Mutating an antibody Fv against a Neptunomonas PqqD family protein

The target is a PqqD family protein from Neptunomonas, possibly a single domain of it: MKHYQTAIKLDDFLVAEFDYSVILHHVFSDKVLLVSSSVLSALQKLEQNVLYSVDQLTSLLNDSSDGQVDAVIKTMISEGLLK

The starting Fv, with heavy and light chains each numbered sequentially: VH: QVQLQESGPGLVAPSQSLSITCTVSGFSLTDYPVNWVRQPPGKGLEWLGMIHYSGRTVYNSALKSRLSISKDNSKSQVFLKMNSLHTDDTARYYCARTRNNASAYWGQGTTVTVSS VL: DIVLTQSPASLSASVGETVTITCRASGNPYLNLAWYQQKQGKSPQLLVYYKSTLADGVPSRFSGSGSGTQYSLKINSLQPDDFGSYYCQHNGKRYTFGGGTKLEIK

Folding the sequences together gives this model.
């Protein structure tokens, strides 16, 4: 059974909202990531170095998404925000 | 359970150095940053600095010439050192764990009095 | 570094009232703003992070808001347990606290 963990550490980023997008700016490397508000909300709920099954992610994220938890999880995987 | 506990010297003379240890449990120092914050009696909170999980440090700009923050990941300890103490360094000193760029878990704090 | 100016420095209010505490920033903190409550003799407790996200266990009568350089913490239906000091914090690369607001319940 596939398990996932967060691939980024939000504590390294400044967070800015612009319209419907969220910019994450890494404070040391100046790397910039563009994510949705739903993805930011999901990332906030994850603990570092904790493995989650898809069912655990679905349960954890159910009240933070705009009704499409599966789509948020798939987006995070495809964008390399979960590993 | 996430816990942090500060241990310091209590009373220190002016011009000497302060050393405080923050012992953490319930998380690894390789996963989360730890902040130091102080509060003089009857006054507000003052952020002192932060050590990131990688060991990188950031300090309060006004205090950075006197501050040093370090850690020992294997002992789950974070260390605060402040040189050239003044009586206005008298304060309660806290350590706190950062997550989502905010501090939800704090130690109880330890009071340091700088007095002759 | 961003300087945070809180107002008022102190206020008194009655149980059941709604109060608003403000925090003005010298530059735009974007989402990197938090609010803390500190009761006498206790460690600070996180109320709000990322401007408006309520921390776990915080009653929904607390809310954070703002944009640009102007930010607020609103407390609806004040309870006796709400008195104490409130601090805003910018969580940039370096963190800074506002000067605090002391809330006294009549």
């Amino acid at each position: 059974m596939k398990h996932y963990q967060t691939a980024i550490k939000l504590d390294d980023f400044l967070v800015a909202e612009f319209d419907y997008s969220v910019i994450l700016h890494h404070v040391f490397s100046d790397k910039v990531l563009l994510v949705s508000s739903s993805v930011l909300s999901a990332l906030q709920k994850l603990e570092q170095n904790v493995l989650y099954s898809v069912d655990q992610l679905t349960s954890l994220l159910n009240d933070s998404s705009d009704g499409q938890v599966d789509a948020v999880i798939k987006t995070m995987i495809s964008e390399g925000l979960l590993k | 359970q996430v816990q942090l506990q500060e241990s310091g010297p209590g009373l220190v003379a002016p011009s000497q150095s302060l050393s405080i240890t923050c012992t953490v449990s319930g998380f690894s120092l390789t996963d989360y940053p730890v902040n130091w914050v102080r509060q003089p009696p009857g006054k507000g909170l003052e952020w002192l600095g932060m050590i990131h999980y990688s060991g990188r440090t950031v300090y309060n700009s006004a205090l950075k010439s006197r501050l040093s923050i370090s850690k020992d990941n294997s002992k789950s300890q974070v260390f605060l050192k402040m040189n050239s103490l003044h009586t206005d360094d008298t304060a309660r000193y806290y350590c706190a764990r950062t997550r989502n760029n905010a501090s939800a878990y704090w130690g109880q704090g330890t009071t340091v009095t700088v007095s002759s | 570094d961003i300087v945070l100016t809180q107002s008022p420095a102190s206020l008194s209010a009655s149980v059941g009232e709604t109060v608003t505490i403000t925090c003005r920033a010298s530059g735009n903190p974007y989402l990197n703003l938090a609010w803390y409550q500190q009761k006498q003799g206790k460690s600070p407790q996180l109320l709000v992070y990322y401007k408006s996200t309520l921390a776990d266990g915080v009653p929904s009568r607390f809310s954070g808001s703002g944009s640009g350089t102007q930010y607020s913490l609103k407390i609806n239906s004040l309870q006796p347990d709400d008195f104490g000091s409130y601090y805003c914090q910018h969580n940039g690369k370096r963190y800074t606290f506002g000067g605090g607001t002391k809330l006294e319940i009549k």

All structures and outcomes here come from computational prediction, and none has been measured in an assay.

Round 1 makes heavy-chain Tyr53→Lys in CDR-H2. This sequence is predicted to bind far more loosely than the starting design, which remains the template, the best design so far. Tyr53 lies against target Lys9 and Asp12 and hydrogen bonds to Asp12. The variant cannot be placed reliably on the target. Lysine could pair with Asp12, but losing the ring and bringing a positive charge near Lys9 probably cost more.

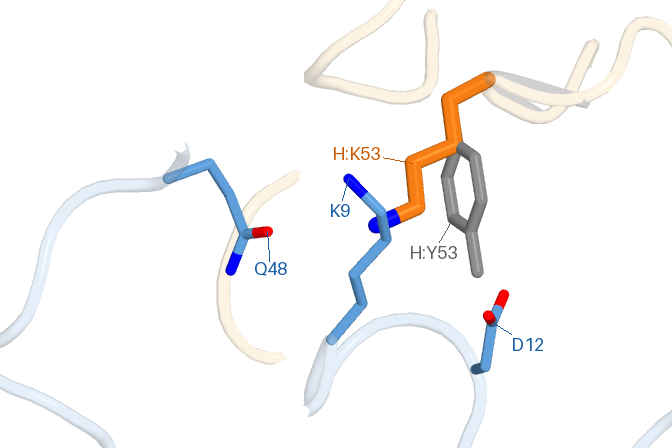
Heavy-chain Tyr53→Lys laid onto the earlier pose near target Lys9, Asp12 and Gln48, with the old side chain gray, the new one orange and target residues blue. Here and below, any dashes link polar atoms that lie close in one sampled model; the discussion ignores those that don't recur across predictions.

Round 2 swaps in heavy-chain Thr98→Gly in CDR-H3, leaving a much weaker predicted binder, which is dropped. Thr98 only grazes target Asp11, so its contacts do not explain why the variant has no dependable binding mode. Glycine may make the loop too flexible.

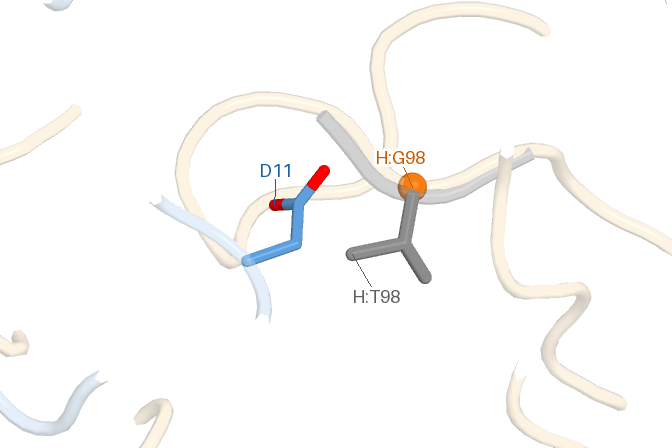
Heavy-chain Thr98→Gly beside target Asp11.

In round 3, after light-chain Tyr30→Phe in CDR-L1, the binder is expected to hold on about as tightly as the template, which stays. Tyr30 rests against target Ala16 and Phe18, while phenylalanine keeps only Ala16. The hydroxyl appears to add little on this nonpolar patch.

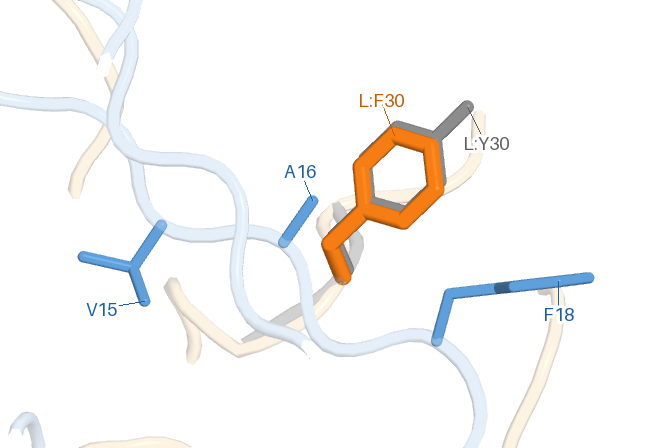
Light-chain Tyr30→Phe near target Val15, Ala16 and Phe18.

Round 4 introduces light-chain Tyr50→Asn in CDR-L2. The modelled complex is far less stable, and the mutation is discarded. Tyr50 covers target Val15 and Gln44, whereas the variant's position on the target is uncertain. A short polar amide is probably a poor substitute for a broad ring against valine.

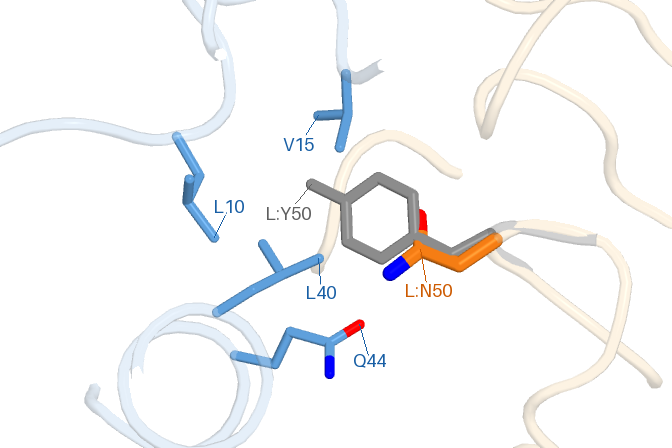
Light-chain Tyr50→Asn laid onto the earlier pose near target Leu10, Val15, Leu40 and Gln44.

The round 5 sequence contains heavy-chain Val58→Ser in CDR-H2 and binds with essentially unchanged predicted tightness, so the template keeps valine. Val58 touches target Phe28, and serine makes no lasting contact, although light-chain Tyr49 now leans on target Gln44. The valine contact seems dispensable, perhaps because heavy-chain His52 and Arg56 also meet Phe28.

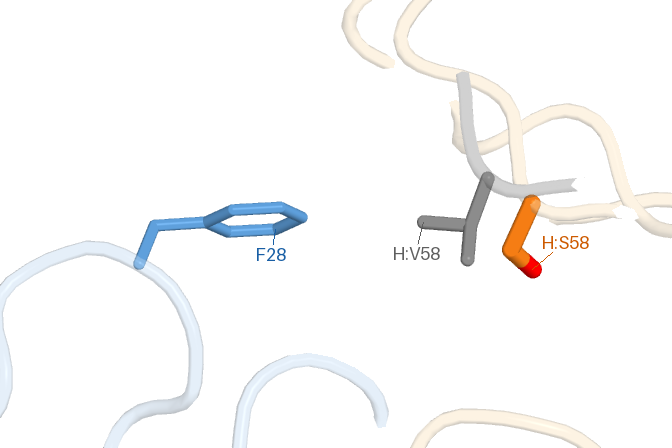
Heavy-chain Val58→Ser beside target Phe28.

Round 6 swaps in light-chain Tyr49→His in the framework and light-chain Gly92→Lys in CDR-L3. The result is a stronger predicted binder and becomes the template. Tyr49 only brushes target Gln44, but histidine hydrogen bonds to it. Lys92 lies along target Leu14, which glycine hardly reaches. Elsewhere, heavy-chain Asn101 gains a hydrogen bond to the backbone of target Leu10, and light-chain Tyr30 loses target Phe18. This round alone cannot divide the credit between the mutations.

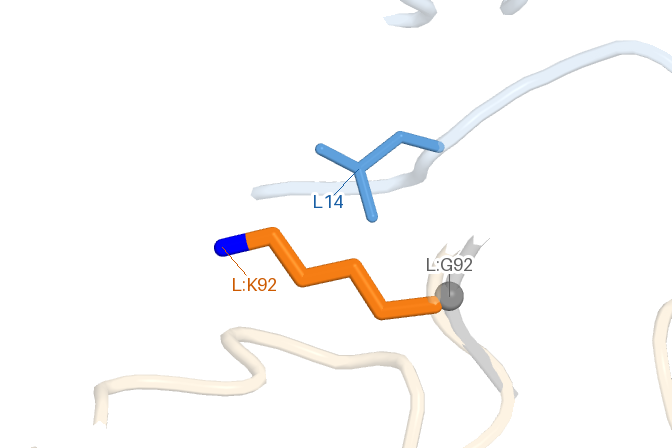
Light-chain Gly92→Lys beside target Leu14.

In round 7, after light-chain Asn32→Ile in CDR-L1, the binder's computed hold is far looser than the template's, and asparagine stays. Asn32 touches target Leu14 and hydrogen bonds to the backbone of target Val15. Isoleucine contacts both residues but cannot make that bond, and heavy-chain Asn101 also loses its bond to the backbone of target Phe13. Despite its hydrophobic side chains, this target strand seems to need polar partners for its backbone.

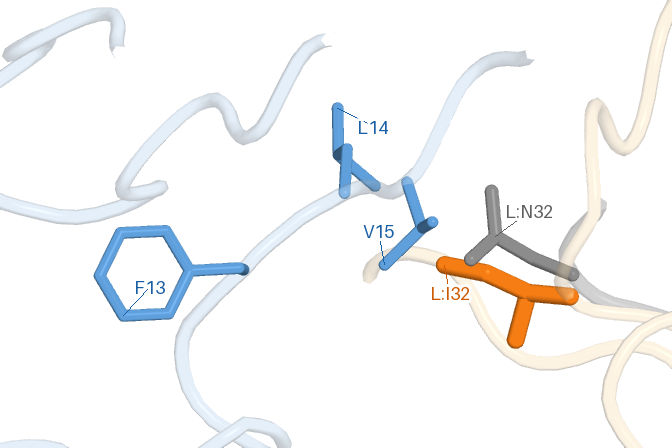
Light-chain Asn32→Ile near target Phe13, Leu14 and Val15.

With light-chain Lys51→Thr in CDR-L2, the round 8 complex is expected to be much less stable, and the template stands. Lys51 forms a salt bridge with target Glu17, and the variant settles into no clear arrangement. Threonine is short and neutral, so the lost charge pair is the likely cause.

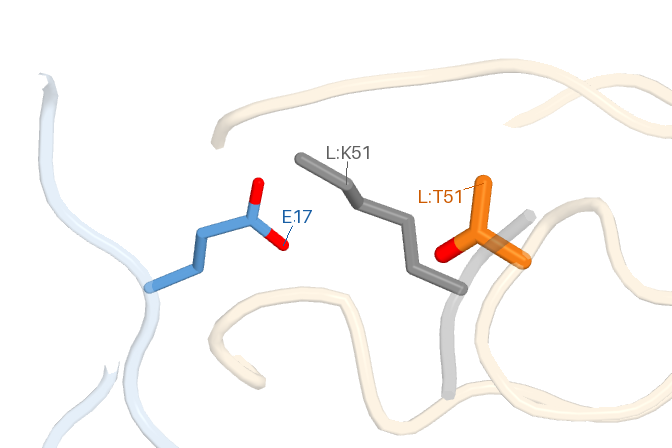
Light-chain Lys51→Thr beside target Glu17.

The round 9 sequence, containing light-chain Leu31→Asn in CDR-L1, is predicted to bind far more loosely and is set aside. Leu31 makes a backbone-to-backbone hydrogen bond with target Val15 and nestles against Val15, Ala16 and Glu17. The variant cannot be docked with confidence. Asparagine has the same backbone groups, which suggests that leucine's nonpolar side chain holds this pairing in place.

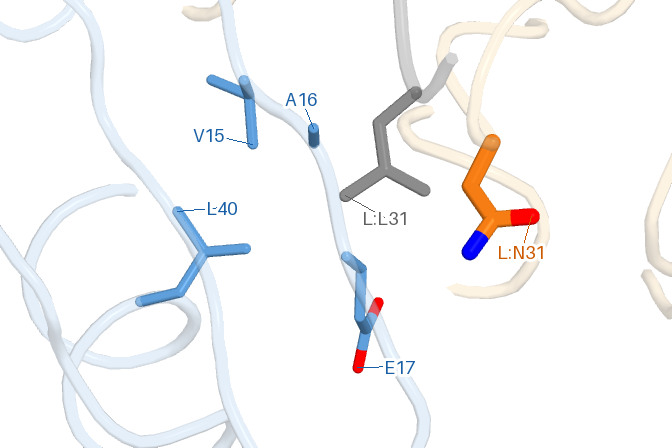
Light-chain Leu31→Asn near target Val15, Ala16, Glu17 and Leu40.

Round 10 swaps in light-chain Tyr50→Ile, giving a far weaker predicted binder that is not kept. Tyrosine's contacts with target Val15 and Gln44 again give way to an uncertain binding mode. Since both polar asparagine and nonpolar isoleucine fare badly, the position probably needs the reach and flat face of the ring.

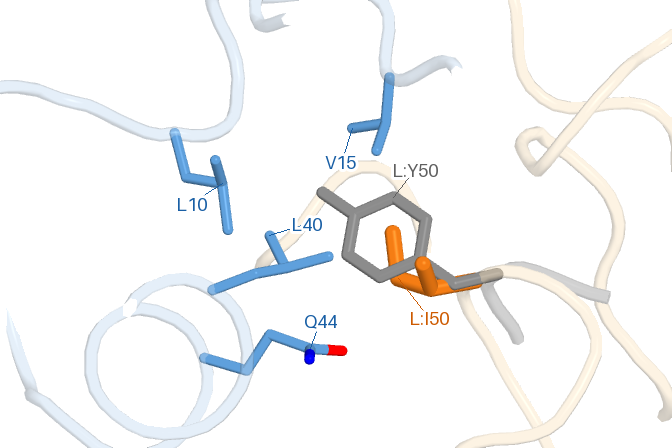
Light-chain Tyr50→Ile laid onto the earlier pose near target Leu10, Val15, Leu40 and Gln44.

In round 11, after light-chain Lys92→Gly, the binder is predicted to hold on more tightly than the template and replaces it. Restoring glycine gives up most of the contact with target Leu14. Heavy-chain Val58 regains target Phe28 and light-chain Lys93 regains target Val27, while heavy-chain His52 loses a hydrogen bond to target Asp12 and heavy-chain Arg99 loses some packing with target Glu47. These mixed shifts offer no clear explanation, though glycine may suit the loop's shape better. Light-chain Tyr49→His is now the only difference from the start, so it earns the credit for the gain, plausibly through its bond to target Gln44.

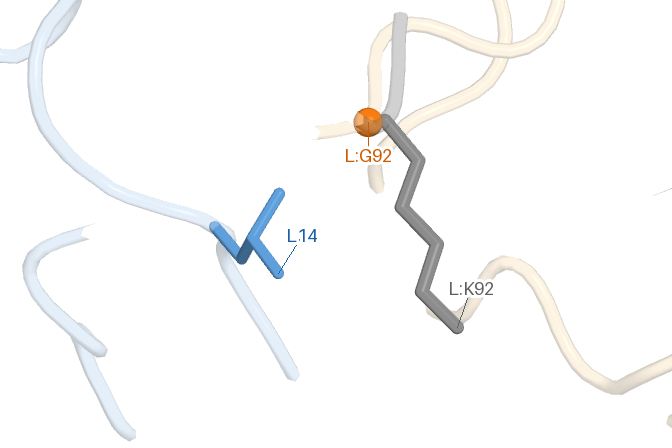
Light-chain Lys92→Gly beside target Leu14.

Round 12 combines heavy-chain His52→Ser in CDR-H2 with light-chain Leu31→His. The modelled complex is far less stable, and neither is kept. In the template, His52 lies against target Phe28, and Leu31 against target Val15 and Glu17. The variant has no trustworthy placement. Another polar replacement for Leu31 fits the picture from round 9, but the lost histidine ring could also be responsible.

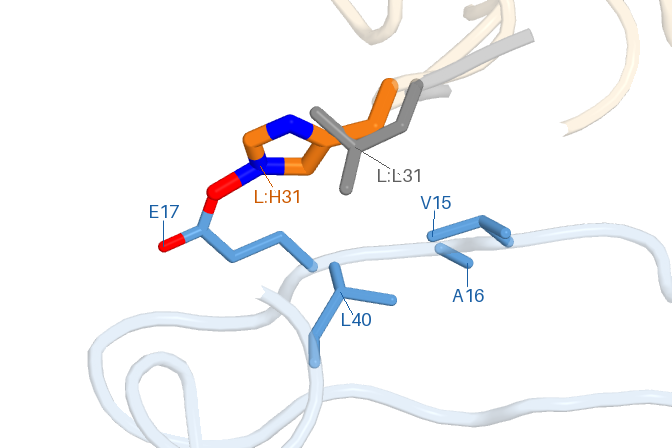
Light-chain Leu31→His near target Val15, Ala16, Glu17 and Leu40.

The round 13 sequence contains heavy-chain Arg99→Gly in CDR-H3. Its predicted binding is much looser, so arginine stays. Arg99 forms a salt bridge with target Glu47 and hydrogen bonds to the backbone of target Gln44 and Leu46, at the end of a helix. Glycine merely skims target Asp11. Heavy-chain Asp31 and Tyr32 also lose packing with target Gln48, and Tyr32 loses its bond to Glu47. A regained bond from heavy-chain His52 to target Asp12 does not compensate. Arginine appears to secure this whole side of the interface.

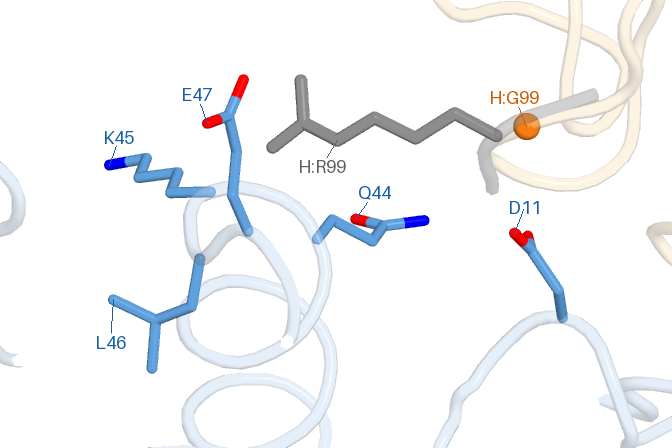
Heavy-chain Arg99→Gly near target Asp11, Gln44, Lys45, Leu46 and Glu47.

Round 14 swaps light-chain Tyr30→Phe into the current template and leaves an about equally good predicted binder, so tyrosine is retained. As in round 3, the ring keeps target Ala16 and loses target Phe18, suggesting that the Phe18 contact matters little.

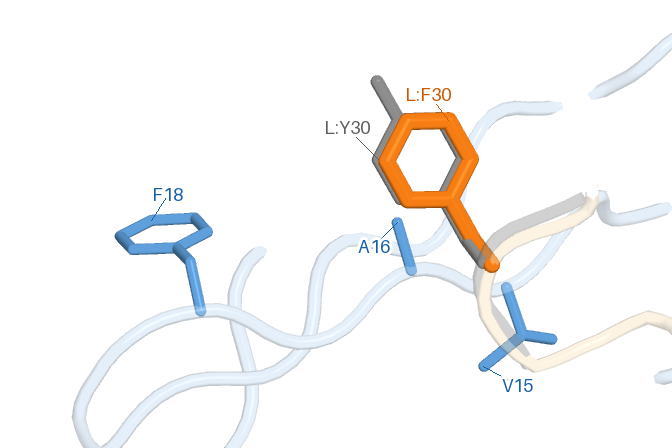
Light-chain Tyr30→Phe near target Val15, Ala16 and Phe18.

In round 15, after heavy-chain His52→Val and light-chain Thr53→Tyr in CDR-L2, the expected hold is far looser than the template's, and both are dropped. His52 meets target Phe28, and Thr53 lies just within reach of target Gln44. The variant finds no convincing position. Valine may cover Phe28 poorly, or tyrosine may crowd Gln44. Both His52 replacements come with another mutation, so its own importance remains unsettled.

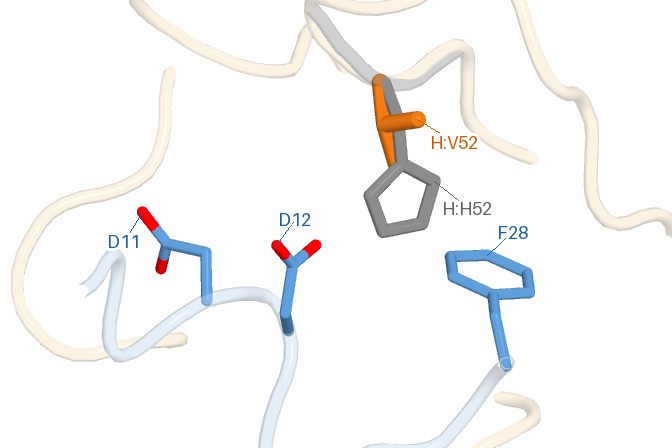
Heavy-chain His52→Val laid onto the earlier pose near target Asp11, Asp12 and Phe28.

With heavy-chain Tyr32→Phe in CDR-H1, the round 16 complex is computed to be less stable, and the template is unchanged. Tyr32 hydrogen bonds to target Glu47 and the backbone of target Gln48, and also rests on Gln48. Phenylalanine keeps only a faint touch with Glu47. Unlike the hydroxyl of light-chain Tyr30, this one has polar partners and appears to anchor its ring.

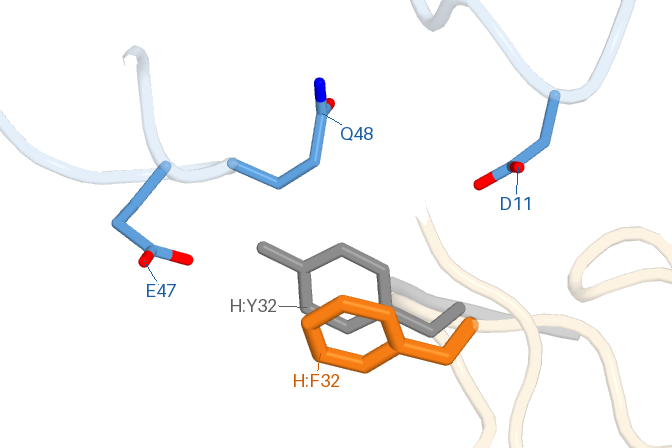
Heavy-chain Tyr32→Phe near target Asp11, Glu47 and Gln48.

The round 17 sequence, containing heavy-chain Arg99→Ser, is predicted to bind far more loosely and is discarded. Serine gives up arginine's salt bridge and backbone bonds for a marginal contact with target Asp11. Heavy-chain Val58 also loses target Phe28, and heavy-chain Asn101 loses its bond to the backbone of target Leu10. Serine suffers as glycine does, pointing to arginine's length and charge more than to loop flexibility.

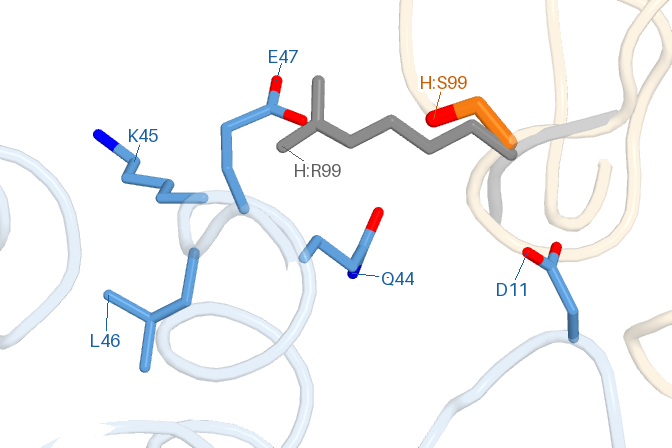
Heavy-chain Arg99→Ser near target Asp11, Gln44, Lys45, Leu46 and Glu47.

Round 18 swaps in heavy-chain Pro33→Asn in CDR-H1, producing a stronger predicted binder that becomes the template. Proline sits against target Asp11, while asparagine scarcely reaches it. Heavy-chain Thr98 now hydrogen bonds to Asp11, and heavy-chain His52 to target Asp12. In exchange, heavy-chain Arg99 loses its backbone bond with target Leu46, and heavy-chain Asn101 loses its Leu10 bond and its packing with Asp11. The benefit seems indirect: removing proline may let neighbors satisfy the aspartates.

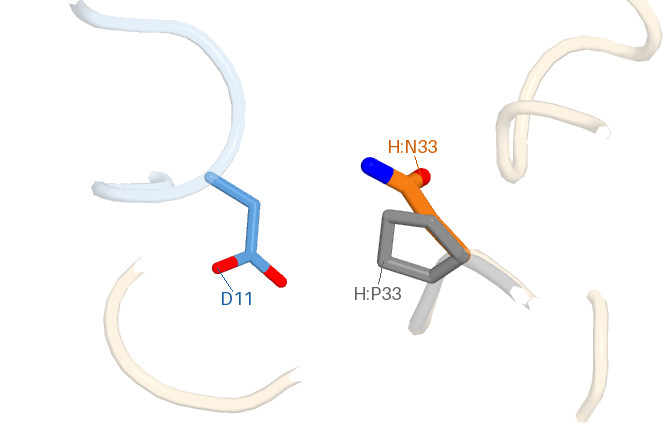
Heavy-chain Pro33→Asn beside target Asp11.

The best design overall carries light-chain Tyr49→His and heavy-chain Pro33→Asn. Its interface is confidently modelled, and it is predicted to bind far more strongly than the start.

Its sequence is: VH: QVQLQESGPGLVAPSQSLSITCTVSGFSLTDYNVNWVRQPPGKGLEWLGMIHYSGRTVYNSALKSRLSISKDNSKSQVFLKMNSLHTDDTARYYCARTRNNASAYWGQGTTVTVSS VL: DIVLTQSPASLSASVGETVTITCRASGNPYLNLAWYQQKQGKSPQLLVHYKSTLADGVPSRFSGSGSGTQYSLKINSLQPDDFGSYYCQHNGKRYTFGGGTKLEIK

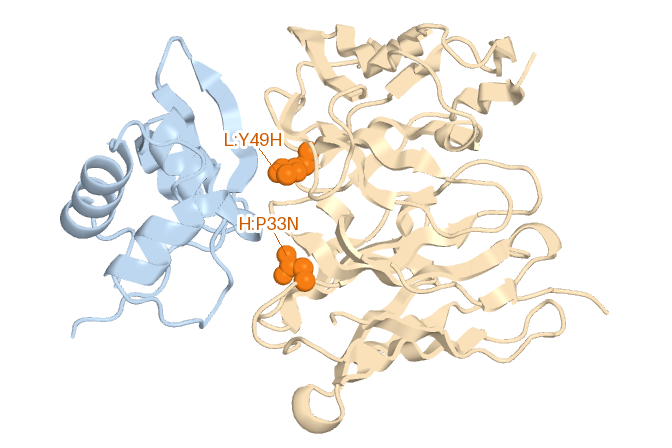
The final complex, with the target pale blue, the binder pale orange and side chains that differ from the start as orange spheres.

For this target, the predictions favor a binder that satisfies exposed backbone and acidic side chains. Along the target strand from Phe13 to Glu17, they favor light-chain Leu31 as a nonpolar anchor, Asn32 as a backbone hydrogen-bond partner, Tyr50 as a broad ring over Val15 and Lys51 as a positive charge for Glu17. From target Gln44 to Gln48, they favor long, positive heavy-chain Arg99, the hydroxyl of heavy-chain Tyr32 and a hydrogen-bonding histidine at light-chain 49. Around target Asp11 and Asp12, they favor heavy-chain Tyr53 and Thr98, with asparagine over proline at heavy-chain 33. Heavy-chain Asn100 and Asn101 also bond to the target, but are untested.

Light-chain 30 tolerates phenylalanine and heavy-chain 58 tolerates serine. The predictions argue against shortening heavy-chain Arg99 or light-chain Lys51, removing the ring of heavy-chain Tyr53 or light-chain Tyr50, placing glycine at heavy-chain 98, and trading hydrogen bonds for nonpolar contact. Extra contact alone is no guide, since light-chain 92 does better as glycine than as a lysine that reaches the target.